# Substitutions in a nanobody against a Saprospiraceae DUF2147 protein

The target is a DUF2147 domain-containing protein from Saprospiraceae, possibly just one domain of it.

Target sequence: MKYRISLFILLGIFVQSGFSQNAIGIWKNLDDSDGKEKSHIEIYEHNGKLRGKVIKLLPSATITKCDQCTGDKKGKSLVGMDILWDMVKVGNKWENGEILDPKSGKIYSCKIELDGKDKLKVRGFMGVSILGRTQTWYKVK

Starting nanobody, numbered sequentially along the chain: DVQLQASGGGSVQAGGSLRLSCVASQNINNLQAMGWYRQVPGSQRERVALIYEDKTFYAGSVEGRFTISRDNAKNSIYLQMNNLKPEDSAVYYCRAYKGGAYWGQGTQVTVSS

In silico complex, binder last:
């Protein structure tokens, strides 16, 4: 009788543990051209939407500033820069946001989807003249 | 499992200072990152500060006024809040990352004009 009560108390903890299907966390960004780790990105909440900030550049990164950016990001350091913003949760995906390519300074529409426990599919796309491109970001362990 | 315990909140007049503390249940060297969030009633939580390795990151609204730091020996992080403004009034939460995200209990900061 008394051991059954103890079992019921433990059920609530199990569902919400640390490998949830949430995009919030710290992720590795890889270079499409050579597969080397370029940066670490913190994905975090801001006003109910997701943003992504570059929090580390690795030695293989080819740029450290956004010289091709426009506006308030022009010439700014990549470390500390938000490159992903306004991602709205739709089920287990995030949509309707944008991603900045710091090398070109171009901003793309963005969709994000979890791929298992430790991968994030990050899709950048533009209108008719651009093929969609999907990157895989890996959870920093 | 990471258990986090935040403290140090209180009431202060505008221009004043407060120091928040957050103690972790495990060695913070085993955590990926730690930080502070805040929540104004009726709003979503806002990331205030992050410490990642030896680097710190701040929301624009607090940069130059707030300082995050860590003390590995005490398994703690701190938020030194200087030149406080009424708009800094919120419940402050500490956060840790270890594969996923974990929250501490909040501590109330109230800044009167």
């Amino acid at each position: 009788m008394k051991y059954r009560i103890s079992l019921f108390i433990l059920l609530g903890i199990f569902v919400q543990s640390g490998f949830s299907q949430n995009a919030i966390g710290i992720w590795k960004n890889l270079d499409d051209s050579d597969g080397k780790e370029k940066s670490h990105i913190e994905i975090y909440e801001h006003n109910g939407k997701l943003r992504g900030k570059v929090i580390k550049l690795l030695p293989s990164a080819t740029i450290t500033k956004c010289d091709q950016c426009t506006g308030d990001k022009k010439g700014k350091s990549l470390v500390g820069m938000d490159i992903l913003w306004d991602m709205v949760k739709v089920g287990n995906k995030w949509e309707n946001g944008e991603i900045l390519d710091p090398k070109s300074g171009k901003i793309y529409s963005c969709k994000i989807e979890l791929d298992g426990k430790d991968k994030l599919k990050v899709r950048g796309f533009m209108g008719v003249s651009i093929l969609g491109r999907t990157q895989t970001w890996y959870k920093v362990k | 499992d990471v258990q986090l315990q935040a403290s140090g909140g209180g009431s202060v007049q505008a221009g004043g200072s407060l120091r928040l503390s957050c103690v972790a249940s495990q060695n913070i060297n085993n955590l990926q990152a730690m930080g502070w969030y805040r929540q104004v009633p009726g709003s979503q939580r806002e990331r205030v500060a992050l410490i990642y390795e030896d680097k710190t990151f701040y929301a624009g609204s607090v940069e130059g006024r707030f300082t995050i730091s860590r003390d590995n020996a005490k398994n703690s992080i701190y938020l030194q809040m200087n030149n406080l403004k009424p708009e800094d009034s919120a419940v402050y939460y500490c956060r840790a990352y270890k594969g996923g995200a974990y929250w501490g209990q909040g501590t109330q900061v109230t800044v009167s004009s």

Every structure and every effect on binding here is a model's prediction, plausible perhaps, but never measured.

## L50D

With L50D in CDR2, the nanobody is predicted to bind far more weakly than the starting design, which remains the incumbent. Binder L50 packs against target E42 and I55, whereas the aspartate variant cannot be placed on the target with confidence. A shorter, polar side chain probably covers I55 poorly, and a negative charge beside E42 may add to the cost.

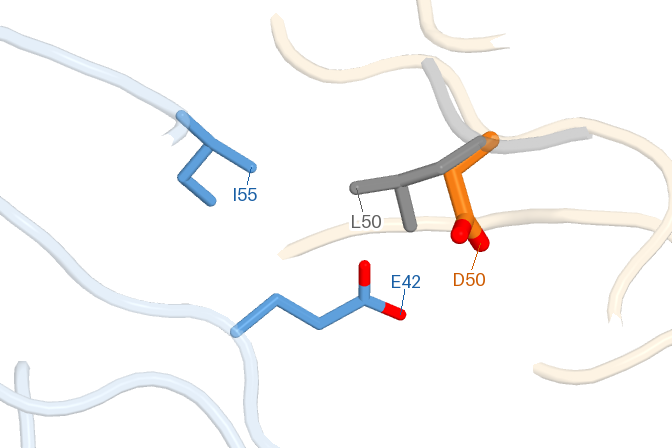
L50D overlaid on the earlier pose near target E42 and I55, with the old side chain in gray, the new one in orange and target residues in blue. Only one of the repeated predictions is pictured each time, with dashes for its possible hydrogen bonds; some don't hold up in repeat predictions, and the text doesn't count them.

## F57V/Y97F

The pair F57V/Y97F, in CDR2 and CDR3, scores far below the incumbent. Binder F57 lies against target K53, I55, V79 and G80, while binder Y97 rests on target G25 and hydrogen-bonds to E42. The variant has no reliable pose. Valine lacks the broad face of an aromatic ring, and phenylalanine lacks tyrosine's hydroxyl, so either substitution could be responsible. Neither is kept.

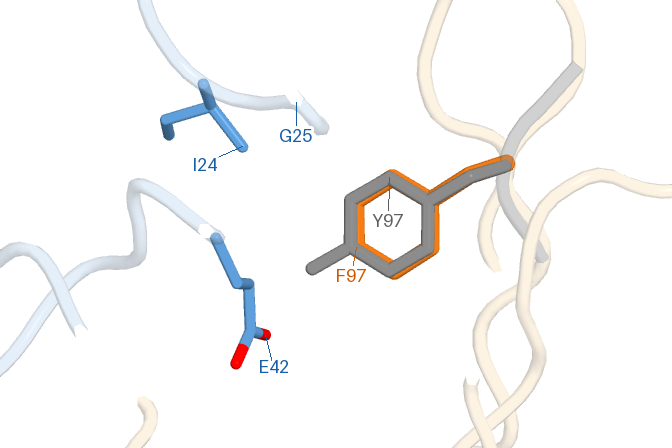
Y97F superimposed on the earlier pose, with target I24, G25 and E42.

## A101V

A101V, in CDR3, is computed to be favorable. The alanine has no lasting contact with the target, but valine reaches target I24. Elsewhere, binder R47 gains packing on target K53, and binder Y97 on target E42. Two extra methyl groups meeting a hydrophobic side chain are a plausible source of the gain, and this variant becomes the incumbent.

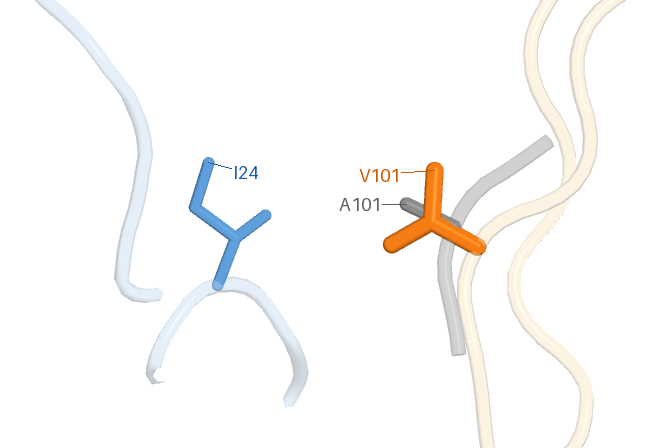
A101V beside target I24.

## Q32E/G100D

Combining Q32E in CDR1 with G100D in CDR3 gives a variant that scores above the incumbent. Binder Q32 hydrogen-bonds to the backbone of target V140 and packs on K141. Glutamate packs on both residues and bonds to the K141 backbone instead. Binder D100 grazes target K139, where glycine made no stable contact. Binder K55 also settles against target V79, while the packing just gained by binder R47 and Y97 disappears.

Added negative charge may suit this lysine-rich end of the target, but the two substitutions cannot be credited separately. Both are carried forward.

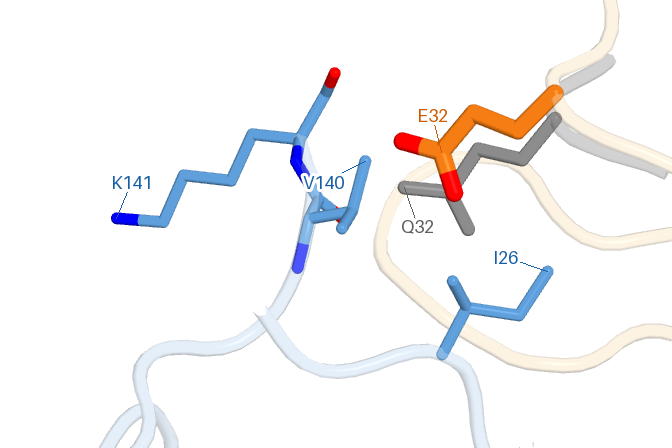
Q32E with target I26, V140 and K141.

## N29L

N29L, in CDR1, leaves predicted binding about the same. Neither asparagine nor leucine keeps a contact with the target, so the added hydrophobic surface seems to have nothing to cover. The incumbent retains N29.

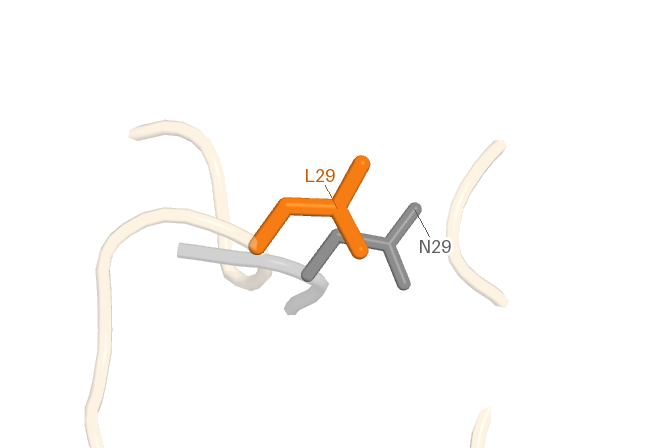
N29L, with no target residue near enough to be drawn.

## L50T

The CDR2 substitution L50T is computed to be strongly unfavorable. The leucine's packing on target E42 and I55 gives way to a complex that cannot be modelled confidently. Threonine is uncharged, so repulsion from E42 cannot account for both this result and L50D. The likelier common cause is the loss of leucine's nonpolar bulk and reach. L50 stays.

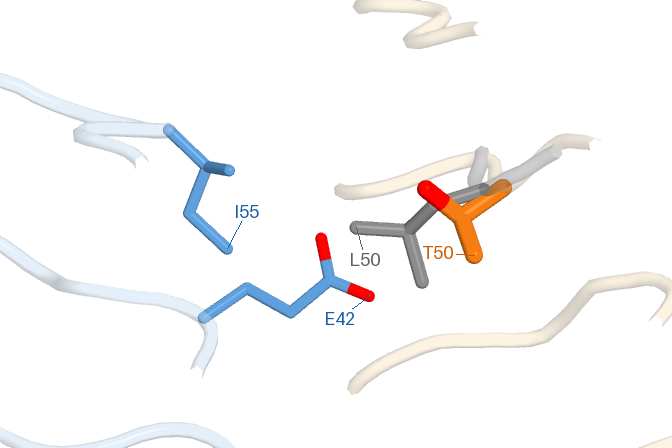
L50T placed on the earlier pose, next to target E42 and I55.

## E32Q/Y52M

A variant carrying E32Q in CDR1 and Y52M in CDR2 is predicted to bind much more weakly. In the incumbent, binder E32 meets target V140 and K141, and binder Y52 packs on target I26, I55 and K56 while hydrogen-bonding to H40. No dependable pose emerges after the change.

Glutamine at 32 was compatible with a pose in earlier designs, which casts suspicion on methionine, a flexible side chain with neither ring nor hydroxyl. The pairing leaves this unproven, and both substitutions are dropped.

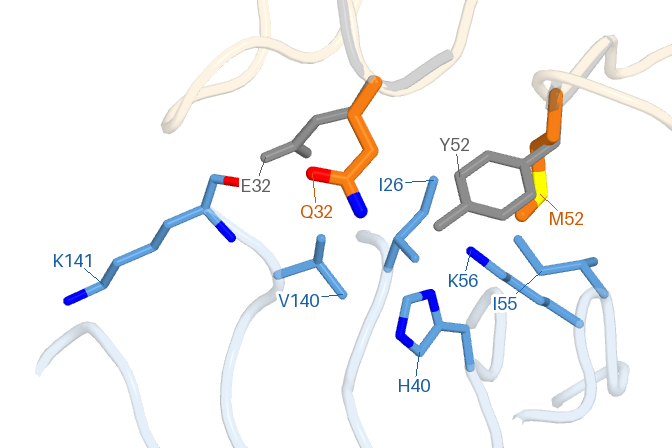
Y52M and E32Q overlaid on the earlier pose, with target I26, H40, I55, K56, V140 and K141.

## Y97P

Y97P, in CDR3, scores well below the incumbent, a large drop. At this stage binder Y97 packs on target G25 and I26. Proline keeps only I26, and the nanobody shifts on the target. Binder R95 picks up target I24 and binder K98 picks up K141, but binder E32 loses its packing on target V140 and K141 along with its hydrogen bond.

Glycine leaves room for a ring to lie close to the target's strand. Proline probably cannot fill that space, and its constrained backbone may also distort the loop. Y97 is retained.

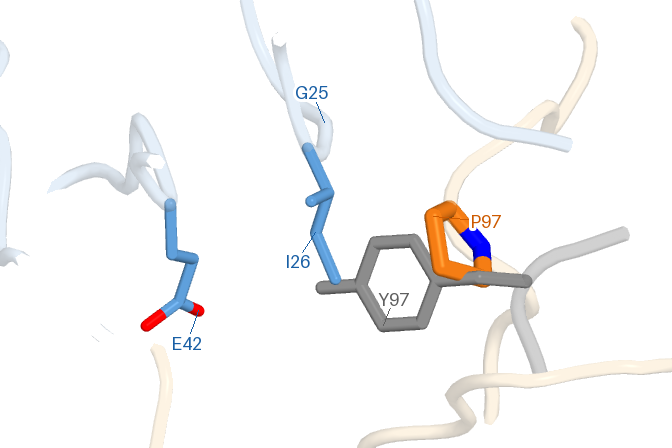
Y97P near target G25, I26 and E42.

## Y52G/R95A

Together, Y52G in CDR2 and R95A in CDR3 are computed to be highly unfavorable, and the incumbent stands. Glycine removes the whole side chain that meets target I26, H40, I55 and K56, while alanine trims a binder arginine that only brushes target I24. The variant's position on the target is uncertain. The tyrosine has more contacts to lose, although a role for R95 cannot be excluded.

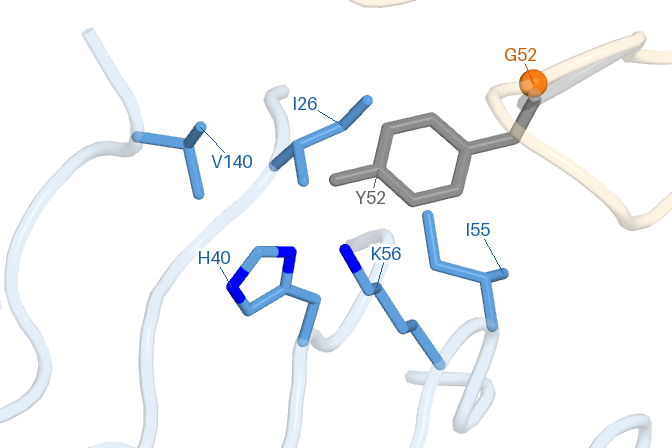
Y52G superimposed on the earlier pose, among target I26, H40, I55, K56 and V140.

## A33G

With A33G in CDR1, the nanobody is predicted to bind more tightly. The alanine makes only glancing contact with target I26, and glycine makes no steady contact at all, so the contacts do not explain the gain. Extra backbone freedom in the loop is one possibility. G33 enters the incumbent.

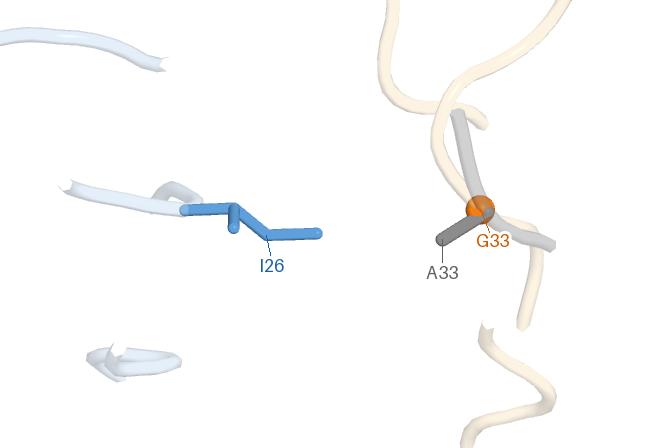
A33G beside target I26.

## Y52V

On its own, Y52V in CDR2 scores far below the incumbent and is discarded. The tyrosine's packing on target I26, I55 and K56 and its hydrogen bond to H40 have no identifiable replacement, since the variant lacks a trustworthy pose.

This substitution isolates position 52, and it agrees with the methionine and glycine variants. Hydrophobic character alone appears insufficient. The site probably needs the ring's breadth, the hydroxyl, or both.

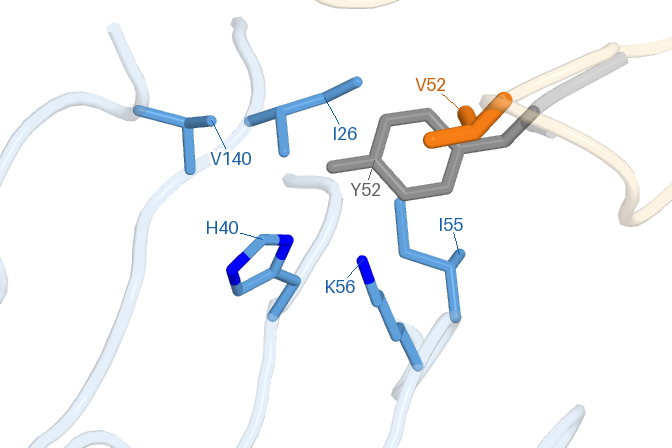
Y52V placed on the earlier pose, with target I26, H40, I55, K56 and V140.

## G99D

G99D, in CDR3, is predicted to make the nanobody bind far more weakly. Binder G99 lightly touches target K139 and V140, whereas aspartate holds no contact. Two salt bridges that the incumbent has by now formed also vanish: binder R95 with target E45, and binder D100 with target K139.

A nearby lysine is therefore no guarantee that an acid will help. Glycine may permit a loop shape that positions its neighbors, and a second aspartate may repel D100. The incumbent keeps G99.

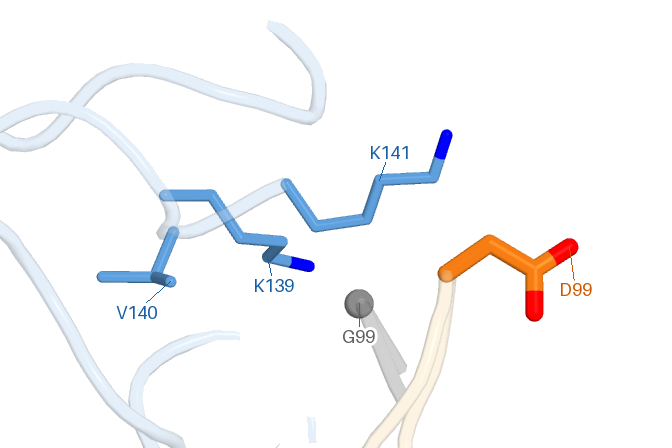
G99D near target K139, V140 and K141.

## E32L

The CDR1 variant E32L scores above the incumbent and replaces it. Leucine still packs on target V140 and K141, though it gives up glutamate's hydrogen bond to the K141 backbone. In the framework, binder R45 gains a salt bridge with target E45, and binder W103 gains packing on target I24.

Neither the charge nor the hydrogen bond at 32 seems necessary. Leucine may simply be a better match for valine and the hydrocarbon stem of lysine, with the new framework contacts perhaps contributing.

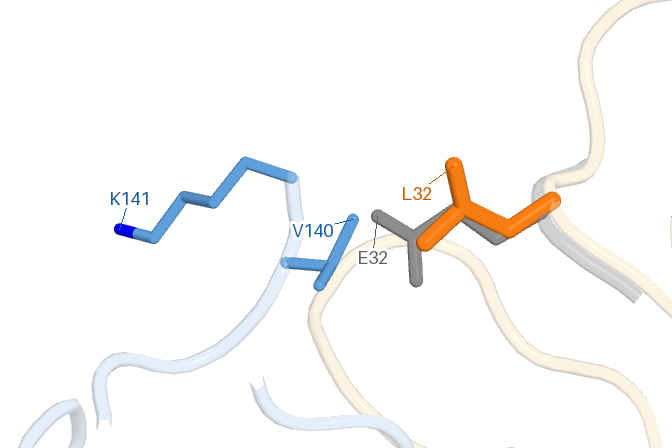
E32L against target V140 and K141.

## D100W

D100W, in CDR3, is computed to be unfavorable. Binder D100 now forms salt bridges with both target K117 and K139. Tryptophan packs on K117 but cannot pair with either charge, and binder W103 loses its contact with target I24. A small acid appears to serve this pair of lysines better than a large ring does, so D100 remains.

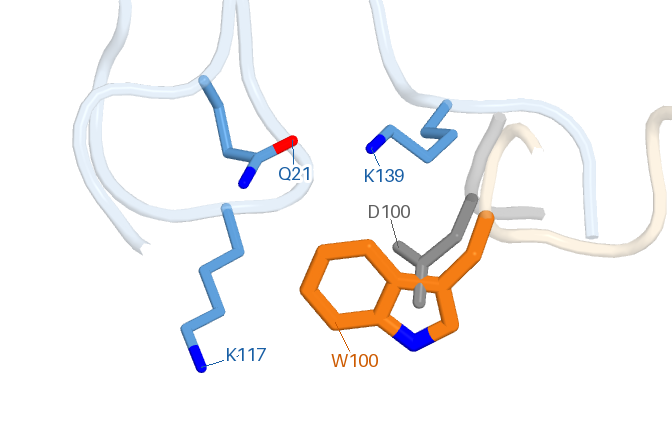
D100W with target Q21, K117 and K139.

## G33A

Restoring alanine in CDR1 with G33A scores about level with the incumbent. Unlike glycine, alanine just reaches target I26. Binder L32 gains packing on I26 but loses target K141, and binder W103 loses target I24. G33 is kept, although its earlier advantage does not reappear alongside L32 and may depend on the neighboring residue.

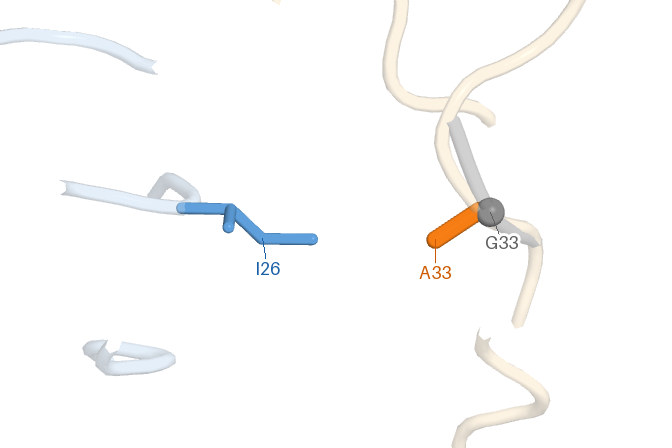
G33A next to target I26.

## The resulting design

The best design overall carries Q32L/A33G/G100D/A101V. It is predicted to bind far more tightly than the starting nanobody, and its interface is modelled with confidence.

Final sequence: DVQLQASGGGSVQAGGSLRLSCVASQNINNLLGMGWYRQVPGSQRERVALIYEDKTFYAGSVEGRFTISRDNAKNSIYLQMNNLKPEDSAVYYCRAYKGDVYWGQGTQVTVSS

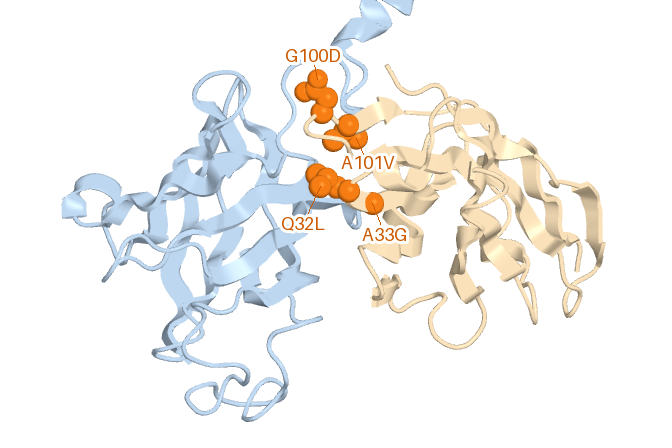
The whole final complex, with the target in pale blue, the binder in pale orange and the side chains that differ from the start as orange spheres.

## What this target wants from a binder

The predictions favor a hydrophobic and aromatic core laid across the target's strands. Binder L50 supplies nonpolar bulk against target E42 and I55. Binder Y52 spans target I26, I55 and K56 and hydrogen-bonds to H40, and binder Y97 covers target G25 and I26. Binder F57, on target K53, I55, V79 and G80, looks worth preserving too, although it was never changed alone.

At the edges, the predictions favor leucine at binder position 32, against target V140 and K141, and aspartate at 100, between target K117 and K139. Valine is preferred to alanine at 101, though in the final model it is binder W103 that packs on target I24. The final model also has salt bridges from binder R47 to target E42, from binder R45 and R95 to target E45, and from binder E53 to target K56. None of these is tested in isolation.

The predictions argue against short polar residues at binder position 50, giving up the tyrosine at 52, proline at 97, aspartate in place of G99, and trading the charge at 100 for bulk. Position 29 accepts leucine to no benefit, and with L32 present, glycine and alanine do about equally well at 33.